Engineer: The target is ribosome hibernation promoting factor from Planctomycetota: MEVTVSGKHIEVTEAIREYASEKAKRAARYFNGVTSMDVIIDKTDSHTYGCELIAHINGHDNFVATGAHDDLYACIDETSSKIERQIHDHKEKIKNHKHH

The starting binder is a nanobody: QVQLVESGGGSVQAGGSLRLSCAASGYTLSTFQIGWFRQAPGKEREGVAALQAPLGETYYADSVKGRFTVSLDNAKNTVYLQMNSLKPEDTALYYCAATRSLKQPVLSPENYDYWGQGTQVTVSA

In silico complex, binder last:
Amino acid sequence: MEVTVSGKHIEVTEAIREYASEKAKRAARYFNGVTSMDVIIDKTDSHTYGCELIAHINGHDNFVATGAHDDLYACIDETSSKIERQIHDHKEKIKNHKHH
Amino acid sequence: QVQLVESGGGSVQAGGSLRLSCAASGYTLSTFQIGWFRQAPGKEREGVAALQAPLGETYYADSVKGRFTVSLDNAKNTVYLQMNSLKPEDTALYYCAATRSLKQPVLSPENYDYWGQGTQVTVSA
């Protein structure tokens, strides 16, 4: 799965790219239907970071999760947890249809 | 455990320069947010300069911009505060602080977990 990390009003260093990429890959680890993930990191003001994850799903509309936090690592973690839940729920829907 | 030790404080005449050092043991500072803080007698501790090492971002209080520079030497695991064009109002006890978070506001002392003992800087007129 390919992960692309970009920044708005913030430079994406190698350390941040590695952290965000690892979290995105973990969020999608149990569902092979995720083909790619985009991570967009923003520094919206002197108090707040923003994070957006976009999961590209084979044969389905994209999933989008957003978060805001004063701690960049926490922002990435919480947004990753949101996208992971959306991916998990989609996987469970597919699994349930196969039993019908 | 992170242990922080400041050095390089002393007395200098106005217009002079000093370089403060903050050495760490336990963990590499390149993964930390590191700040320099100061406290003058009768005043609250205030943020002076900071480095978010994983982001490569530096922050300075308005009162020190253009005069002070914060930097990290990864090989020595040491953060420096180069203080140029020193003024009597820069007289204070200077502290090094660190945290694993990348948390804003960066110059806020409440956002830091580990603190050094402080090194005195005295600038005479």
């Amino acid at each position: 799965m390919e992960v692309t990390v970009s920044g708005k009003h913030i430079e994406v260093t190698e350390a941040i790219r590695e952290y965000a990429s690892e979290k995105a890959k973990r969020a999608a680890r149990y569902f092979n239907g995720v083909t790619s993930m985009d991570v967009i990191i923003d520094k919206t003001d002197s108090h707040t970071y923003g994070c957006e994850l976009i999961a590209h799903i084979n044969g389905h509309d994209n999933f989008v999760a957003t978060g805001a936090h004063d701690d960049l690592y926490a922002c990435i973690d919480e947004t990753s947890s949101k996208i992971e839940r959306q991916i998990h729920d989609h996987k469970e829907k597919i699994k349930n249809h196969k039993h019908h | 455990q992170v242990q922080l030790v400041e050095s390089g404080g002393g007395s200098v005449q106005a217009g002079g320069s000093l370089r403060l050092s903050c050495a760490a043991s336990g963990y590499t500072l390149s993964t930390f947010q590191i700040g320099w803080f100061r406290q003058a007698p009768g005043k609250e501790r205030e943020g002076v300069a900071a480095l978010q090492a994983p982001l490569g971002e530096t922050y300075y209080a308005d009162s020190v911009k253009g005069r002070f520079t914060v930097s990290l030497d990864n090989a020595k695991n040491t953060v420096y505060l180069q203080m140029n064009s020193l003024k009597p109002e820069d007289t204070a006890l200077y502290y090094c602080a660190a945290t694993r978070s990348l948390k804003q506001p960066v110059l806020s002392p409440e956002n830091y977990d580990y603190w050094g003992q402080g090194t005195q800087v005295t600038v005479s007129a």

Where do they meet?

Analyst: With each chain numbered sequentially, the site spans three target patches: Ile10 to Ile16, Lys43 to Tyr49, and Asp70 to Tyr73. All structures and binding effects here are computed estimates, untested by experiment. Each design mutates the template, the best binder so far.

Engineer: Does Gln104Gly with Pro105Gln, in CDR3, enhance predicted binding?

Analyst: No, it greatly reduces it. Binder Gln104 normally lies against target Ser46, His47 and Tyr49, hydrogen-bonding to Tyr49 and the Asp70 backbone, while Pro105 rests on His47. The variant has no reliable pose. Glycine may sacrifice packing and rigidity, but neither mutation is isolated.

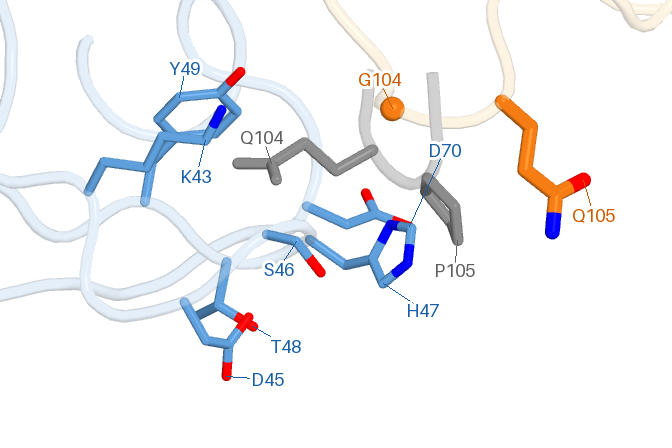
Gln104Gly and Pro105Gln near target Ser46, His47 and Tyr49, with old side chains gray, new ones orange and target residues blue. Each close-up shows one of several predicted models, with close polar atoms joined by dashes; only those that persist from model to model count as bonds in the text.

Engineer: In the model, do Arg100Tyr and Leu102Phe tighten or loosen the complex?

Analyst: They loosen it severely, leaving the docking uncertain. In CDR3, Arg100 only grazes target Tyr73, but Leu102 nestles against Leu72 and Tyr73 and pairs backbones with Leu72. Aromatic rings may be too bulky here.

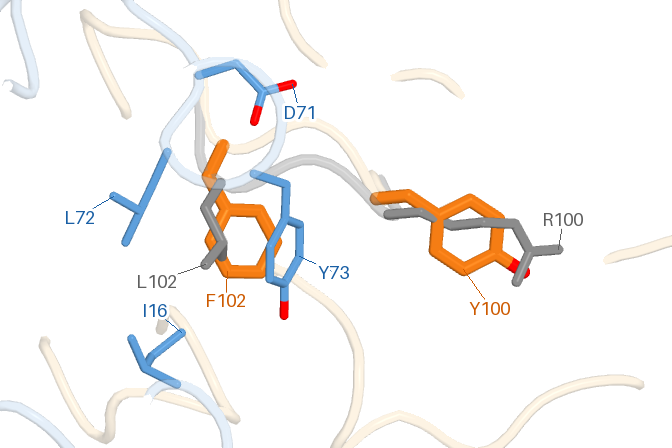
Leu102Phe and Arg100Tyr overlaid on the template pose, near target Leu72 and Tyr73.

Engineer: Verdict on Leu102Ile with Lys103Arg?

Analyst: Strongly detrimental in the prediction, with no dependable placement. Binder Lys103 sits against target Asp70 and Asp71. Arginine keeps its charge, so I suspect isoleucine, which branches beside the backbone that bonds to target Leu72.

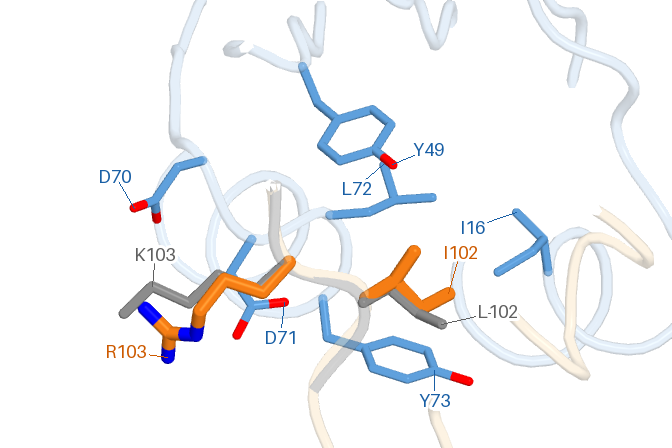
Leu102Ile and Lys103Arg beside target Asp70 through Tyr73.

Engineer: Is the Arg100Trp variant predicted to bind more strongly?

Analyst: No, it appears far weaker, and its pose is unresolved. Losing a glancing contact with target Tyr73 hardly explains that. The large ring might disturb CDR3's shape.

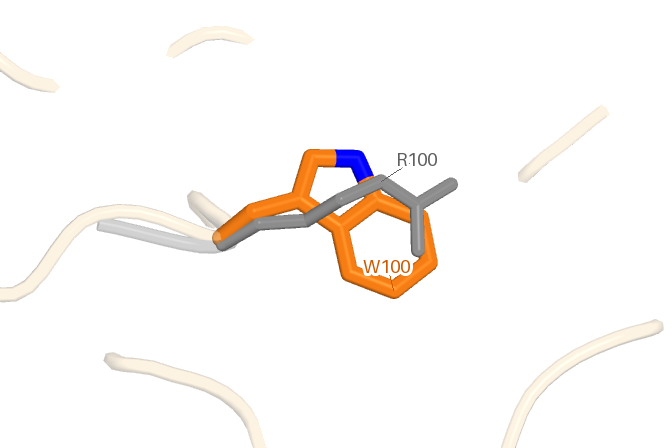
Arg100Trp overlaid on the template pose, with no target residue close enough to draw.

Engineer: Would Pro105Gly tighten or loosen the modeled grip?

Analyst: Loosen it greatly. The proline ring resting on target His47 disappears, and no convincing complex emerges. Glycine offers no replacement side chain and probably makes the loop floppier.

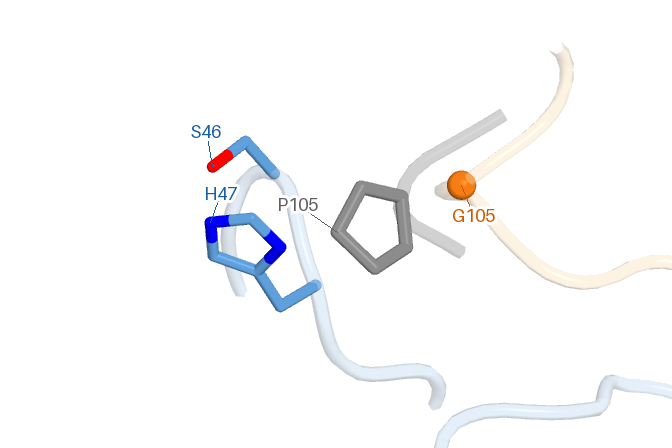
Pro105Gly beside target Ser46 and His47.

Engineer: In which direction do Ser101Asp and Gln104Leu push predicted binding?

Analyst: Steeply downward, with no trustworthy pose. Binder Ser101 hydrogen-bonds to target Asp71, which could repel an aspartate. Leucine also lacks glutamine's polar amide for bonding to target Tyr49. Either could be responsible.

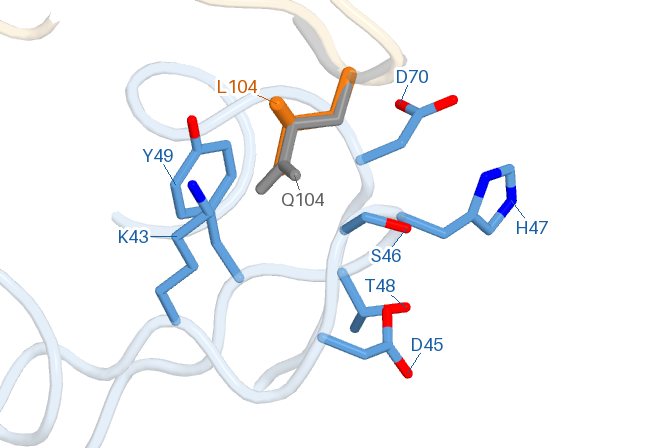
Gln104Leu overlaid on the template pose, near target Ser46, His47 and Tyr49.

Engineer: Does Leu102Glu with Gln104Leu enhance binding?

Analyst: No, predicted binding falls sharply, and the new contacts are uncertain. Glutamate brings charge to target Leu72 and Tyr73, while leucine brings hydrocarbon to a largely polar patch. Both are plausible mismatches.

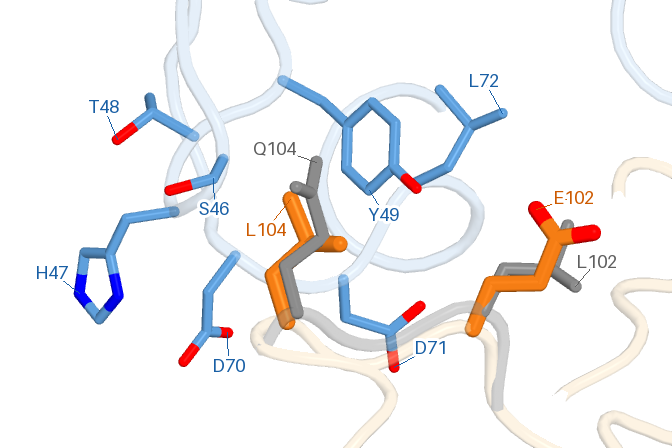
Leu102Glu and Gln104Leu overlaid on the template pose, near target Tyr49, Asp70 and Leu72.

Engineer: Do Thr31Ala and Pro105Gln tighten or loosen the modeled complex?

Analyst: They tighten it, and this design becomes the template. In CDR1, Thr31 has no stable contact, whereas the Ala31 backbone hydrogen-bonds to target Tyr73. Binder Gln105 keeps the packing against target His47 and adds a hydrogen bond, something proline's ring cannot offer.

Elsewhere, binder Glu57 and Lys103 gain salt bridges to target Lys43 and Asp70 respectively, and Leu102 gains a backbone bond to target Asp71. Binder Gln52 and Tyr59 lose their bonds to target Tyr49 and Lys43, and Gln104 leaves target His47. Neither mutation can take sole credit.

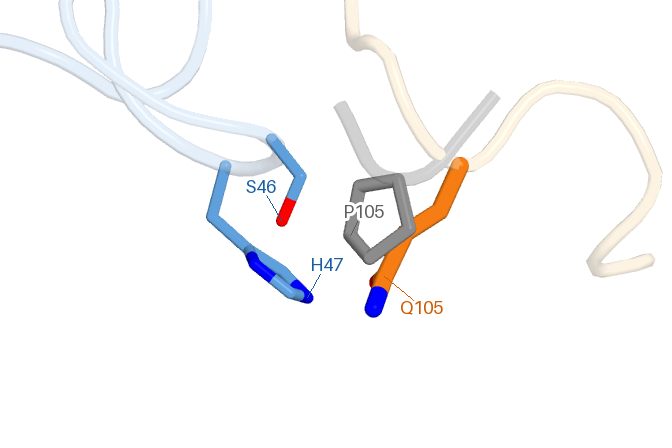
Pro105Gln beside target Ser46 and His47.

Engineer: Verdict on Ala31Tyr with Leu102Tyr?

Analyst: Predicted to be highly detrimental, with no settled pose. Both binder positions contact target Tyr73 in the template, so two added rings may crowd it and disrupt the nearby backbone bonds.

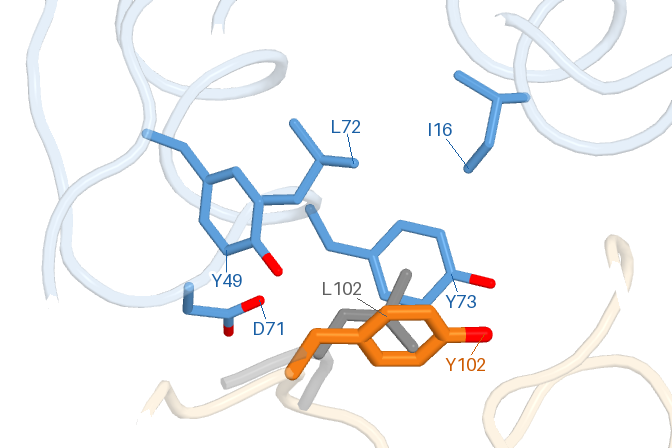
Leu102Tyr overlaid on the template pose, near target Ile16, Leu72 and Tyr73.

Engineer: Is Lys103Ser predicted to bind more strongly?

Analyst: No, far more weakly, and its placement is unreliable. Serine is short and neutral, so it presumably forfeits lysine's salt bridge to target Asp70 and its packing along Asp70 and Asp71.

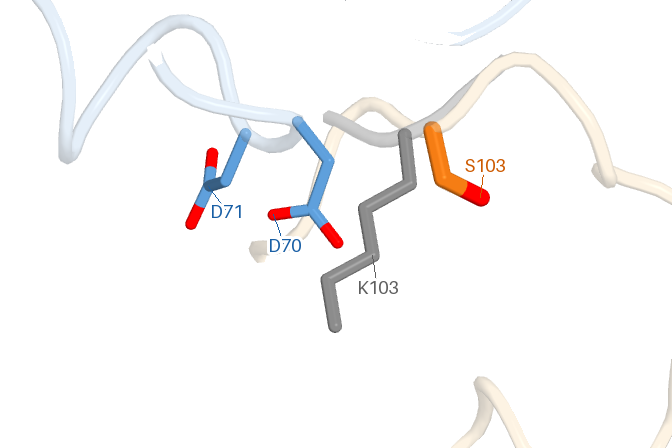
Lys103Ser overlaid on the template pose, beside target Asp70 and Asp71.

Engineer: Would Pro54Asp, in CDR2, tighten or loosen the grip?

Analyst: Loosen it badly, the model suggests, with no clear docking. The binder's Pro54 backbone hydrogen-bonds to target Thr13. Aspartate could make that bond too, so lost rigidity or added charge is a likelier cause.

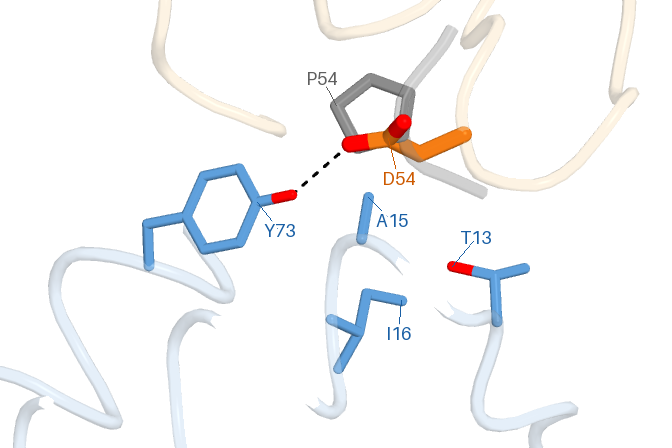
Pro54Asp near target Thr13, Ala15, Ile16 and Tyr73.

Engineer: In which direction does Thr28Ser push predicted binding?

Analyst: Upward, and it joins the template. This CDR1 position loses a methyl group and has no lasting target contact before or after. Binder Glu57 also loses its salt bridge to target Lys43, so the contacts do not explain the gain.

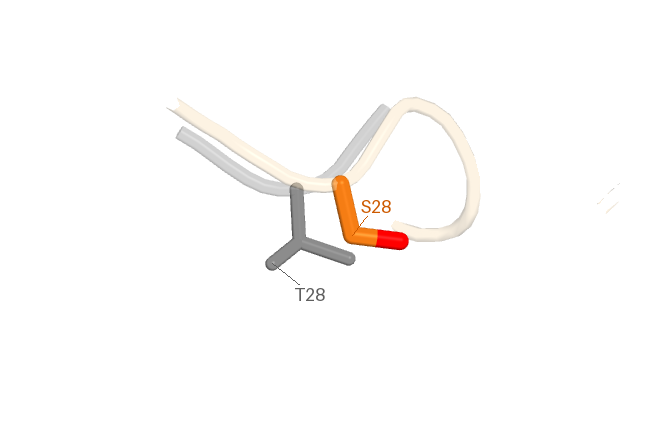
Thr28Ser, with no target residue close enough to draw.

Engineer: Does Leu102Val enhance predicted binding?

Analyst: No, it reduces it greatly. Yet valine keeps the backbone bonds to target Asp71 and Leu72, still touches Leu72 and Tyr73, and adds Tyr49. Binder Pro54 gains contact with target Tyr73, while binder Leu55 loses target Leu72. The shorter, branched side chain may shift the hydrophobic cluster, though the contacts hardly account for so large a drop.

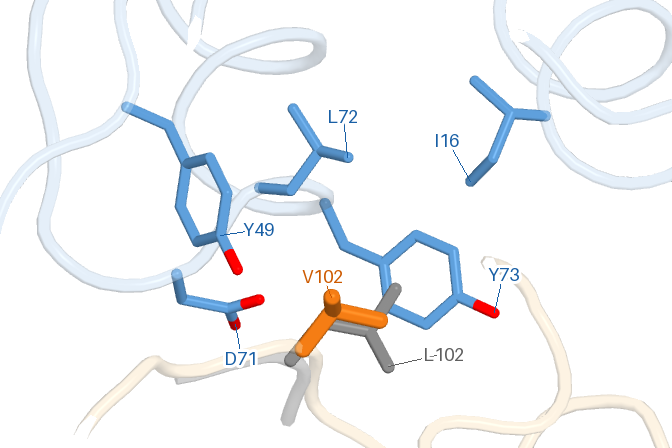
Leu102Val among target Tyr49, Leu72 and Tyr73.

Engineer: In the model, do Leu55Met and Leu102Ser tighten or loosen the complex?

Analyst: They loosen it drastically, leaving no credible pose. Binder Leu55 normally fits against target Ile10, Ile16 and Leu72. Flexible methionine and small, polar serine may together erode the hydrophobic contact around Leu72.

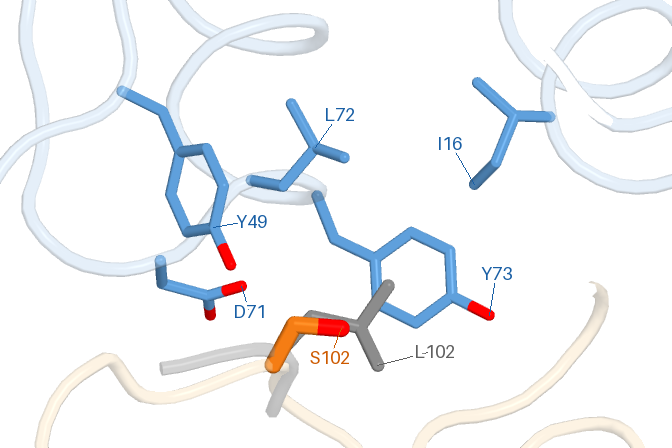
Leu102Ser overlaid on the template pose, near target Ile16, Leu72 and Tyr73.

Engineer: Verdict on Arg100Tyr with Ser101Lys?

Analyst: Very detrimental, by prediction, with the docking unresolved. In this template the original residues only brush target Tyr73 and Asp71. Lysine might seem suited to that aspartate, but its length, or the aromatic ring at binder position 100, may distort the loop.

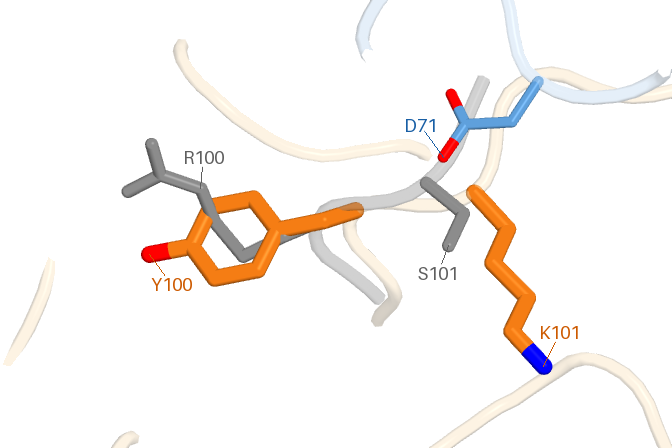
Arg100Tyr and Ser101Lys overlaid on the template pose, near target Asp71.

Engineer: Is Tyr59His with Arg100Pro predicted to bind more strongly?

Analyst: No, it appears comparable, so the template stays. In CDR2, histidine loses tyrosine's faint contact with target Lys43, while Pro100 skims target Tyr73 as arginine does. Binder Glu57 regains its bridge to Lys43, and Leu55 loses target Leu72. Arginine itself thus seems dispensable, which points to aromatic bulk as the earlier problem at position 100.

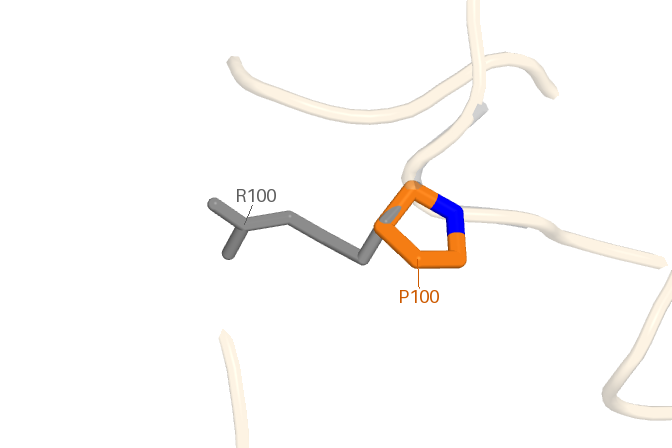
Arg100Pro, with no target residue close enough to draw.

Engineer: Would Gln52Met with Gln104Leu tighten or loosen the predicted grip?

Analyst: Loosen it greatly. In the current template, binder Gln52 again hydrogen-bonds to target Tyr49, which methionine scarcely reaches. Binder Gln104 now lies against target Lys43, Ser46 and Tyr49 and bonds to the Asp45 and Thr48 backbones. Leucine packs more widely and pairs backbones with target Asp70, but loses those bonds.

Binder Ser101 gains a bond to target Asp71, while Ala31 loses its bond to target Tyr73 and Lys103 its packing and salt bridge with target Asp70. Extra packing apparently cannot replace the polar network, though the blame may be shared.

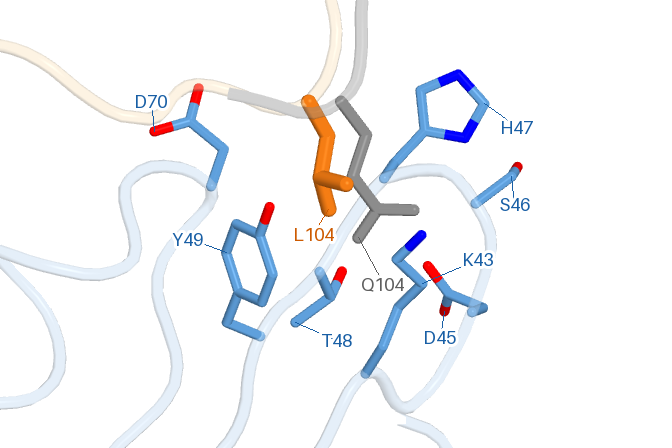
Gln104Leu among target Lys43, Asp45, Thr48 and Tyr49.

Engineer: In which direction does Lys103Arg push predicted binding?

Analyst: Nowhere; it stays about level, and the template is kept. Arginine preserves the packing against target Asp70 and Asp71 and the salt bridge to Asp70. Either long cation seems to serve, which strengthens the suspicion against Leu102Ile in the earlier pair.

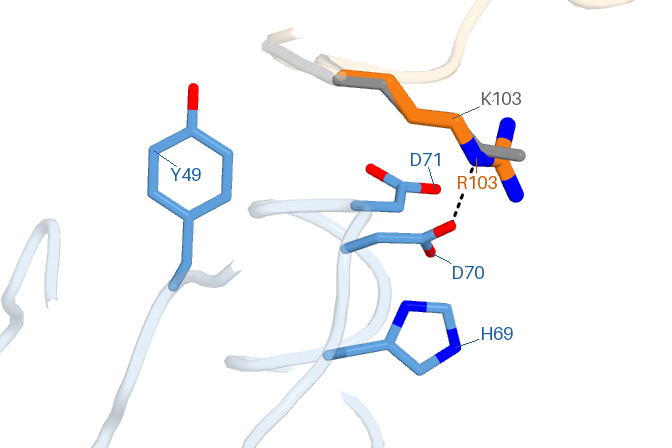
Lys103Arg beside target Asp70 and Asp71.

Engineer: Which design is best overall?

Analyst: The one carrying Thr28Ser, Thr31Ala and Pro105Gln. Its predicted binding is far better than the starting design's, with moderate confidence in the interface: QVQLVESGGGSVQAGGSLRLSCAASGYSLSAFQIGWFRQAPGKEREGVAALQAPLGETYYADSVKGRFTVSLDNAKNTVYLQMNSLKPEDTALYYCAATRSLKQQVLSPENYDYWGQGTQVTVSA

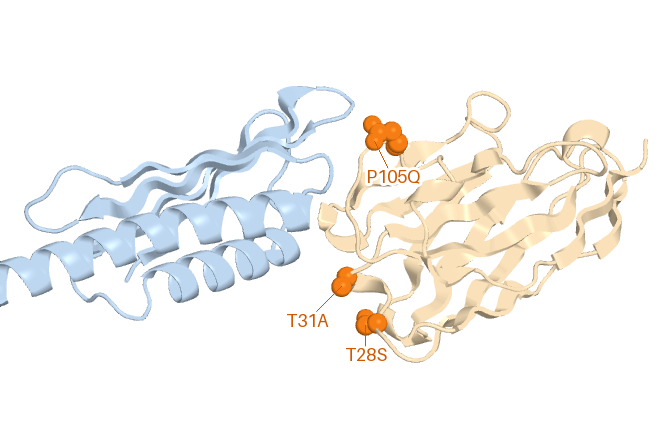
The final complex, with the target pale blue, the binder pale orange and the mutated side chains as orange spheres.

Engineer: What does this target want from a binder?

Analyst: The predictions favor a hydrophobic center with polar contacts around it. Binder Leu102 covers target Leu72 and Tyr73, while binder Leu55 meets Ile10, Ile16 and Leu72. Position 103 suits lysine or arginine facing target Asp70. Glutamines at 104 and 105 bond to the target backbone at Asp45, Thr48 and Ser46, with Gln105 also resting on His47. Binder Ala31, Gln52 and Pro54 add hydrogen bonds to target Tyr73, Tyr49 and Thr13 respectively, and Ser28 is favored for unclear reasons.

They argue against replacing binder Leu102 or Gln104, since every such design fares far worse, although most carry a second mutation. They also disfavor aromatics at 100, serine at 103, glycine at 105 and aspartate at 54.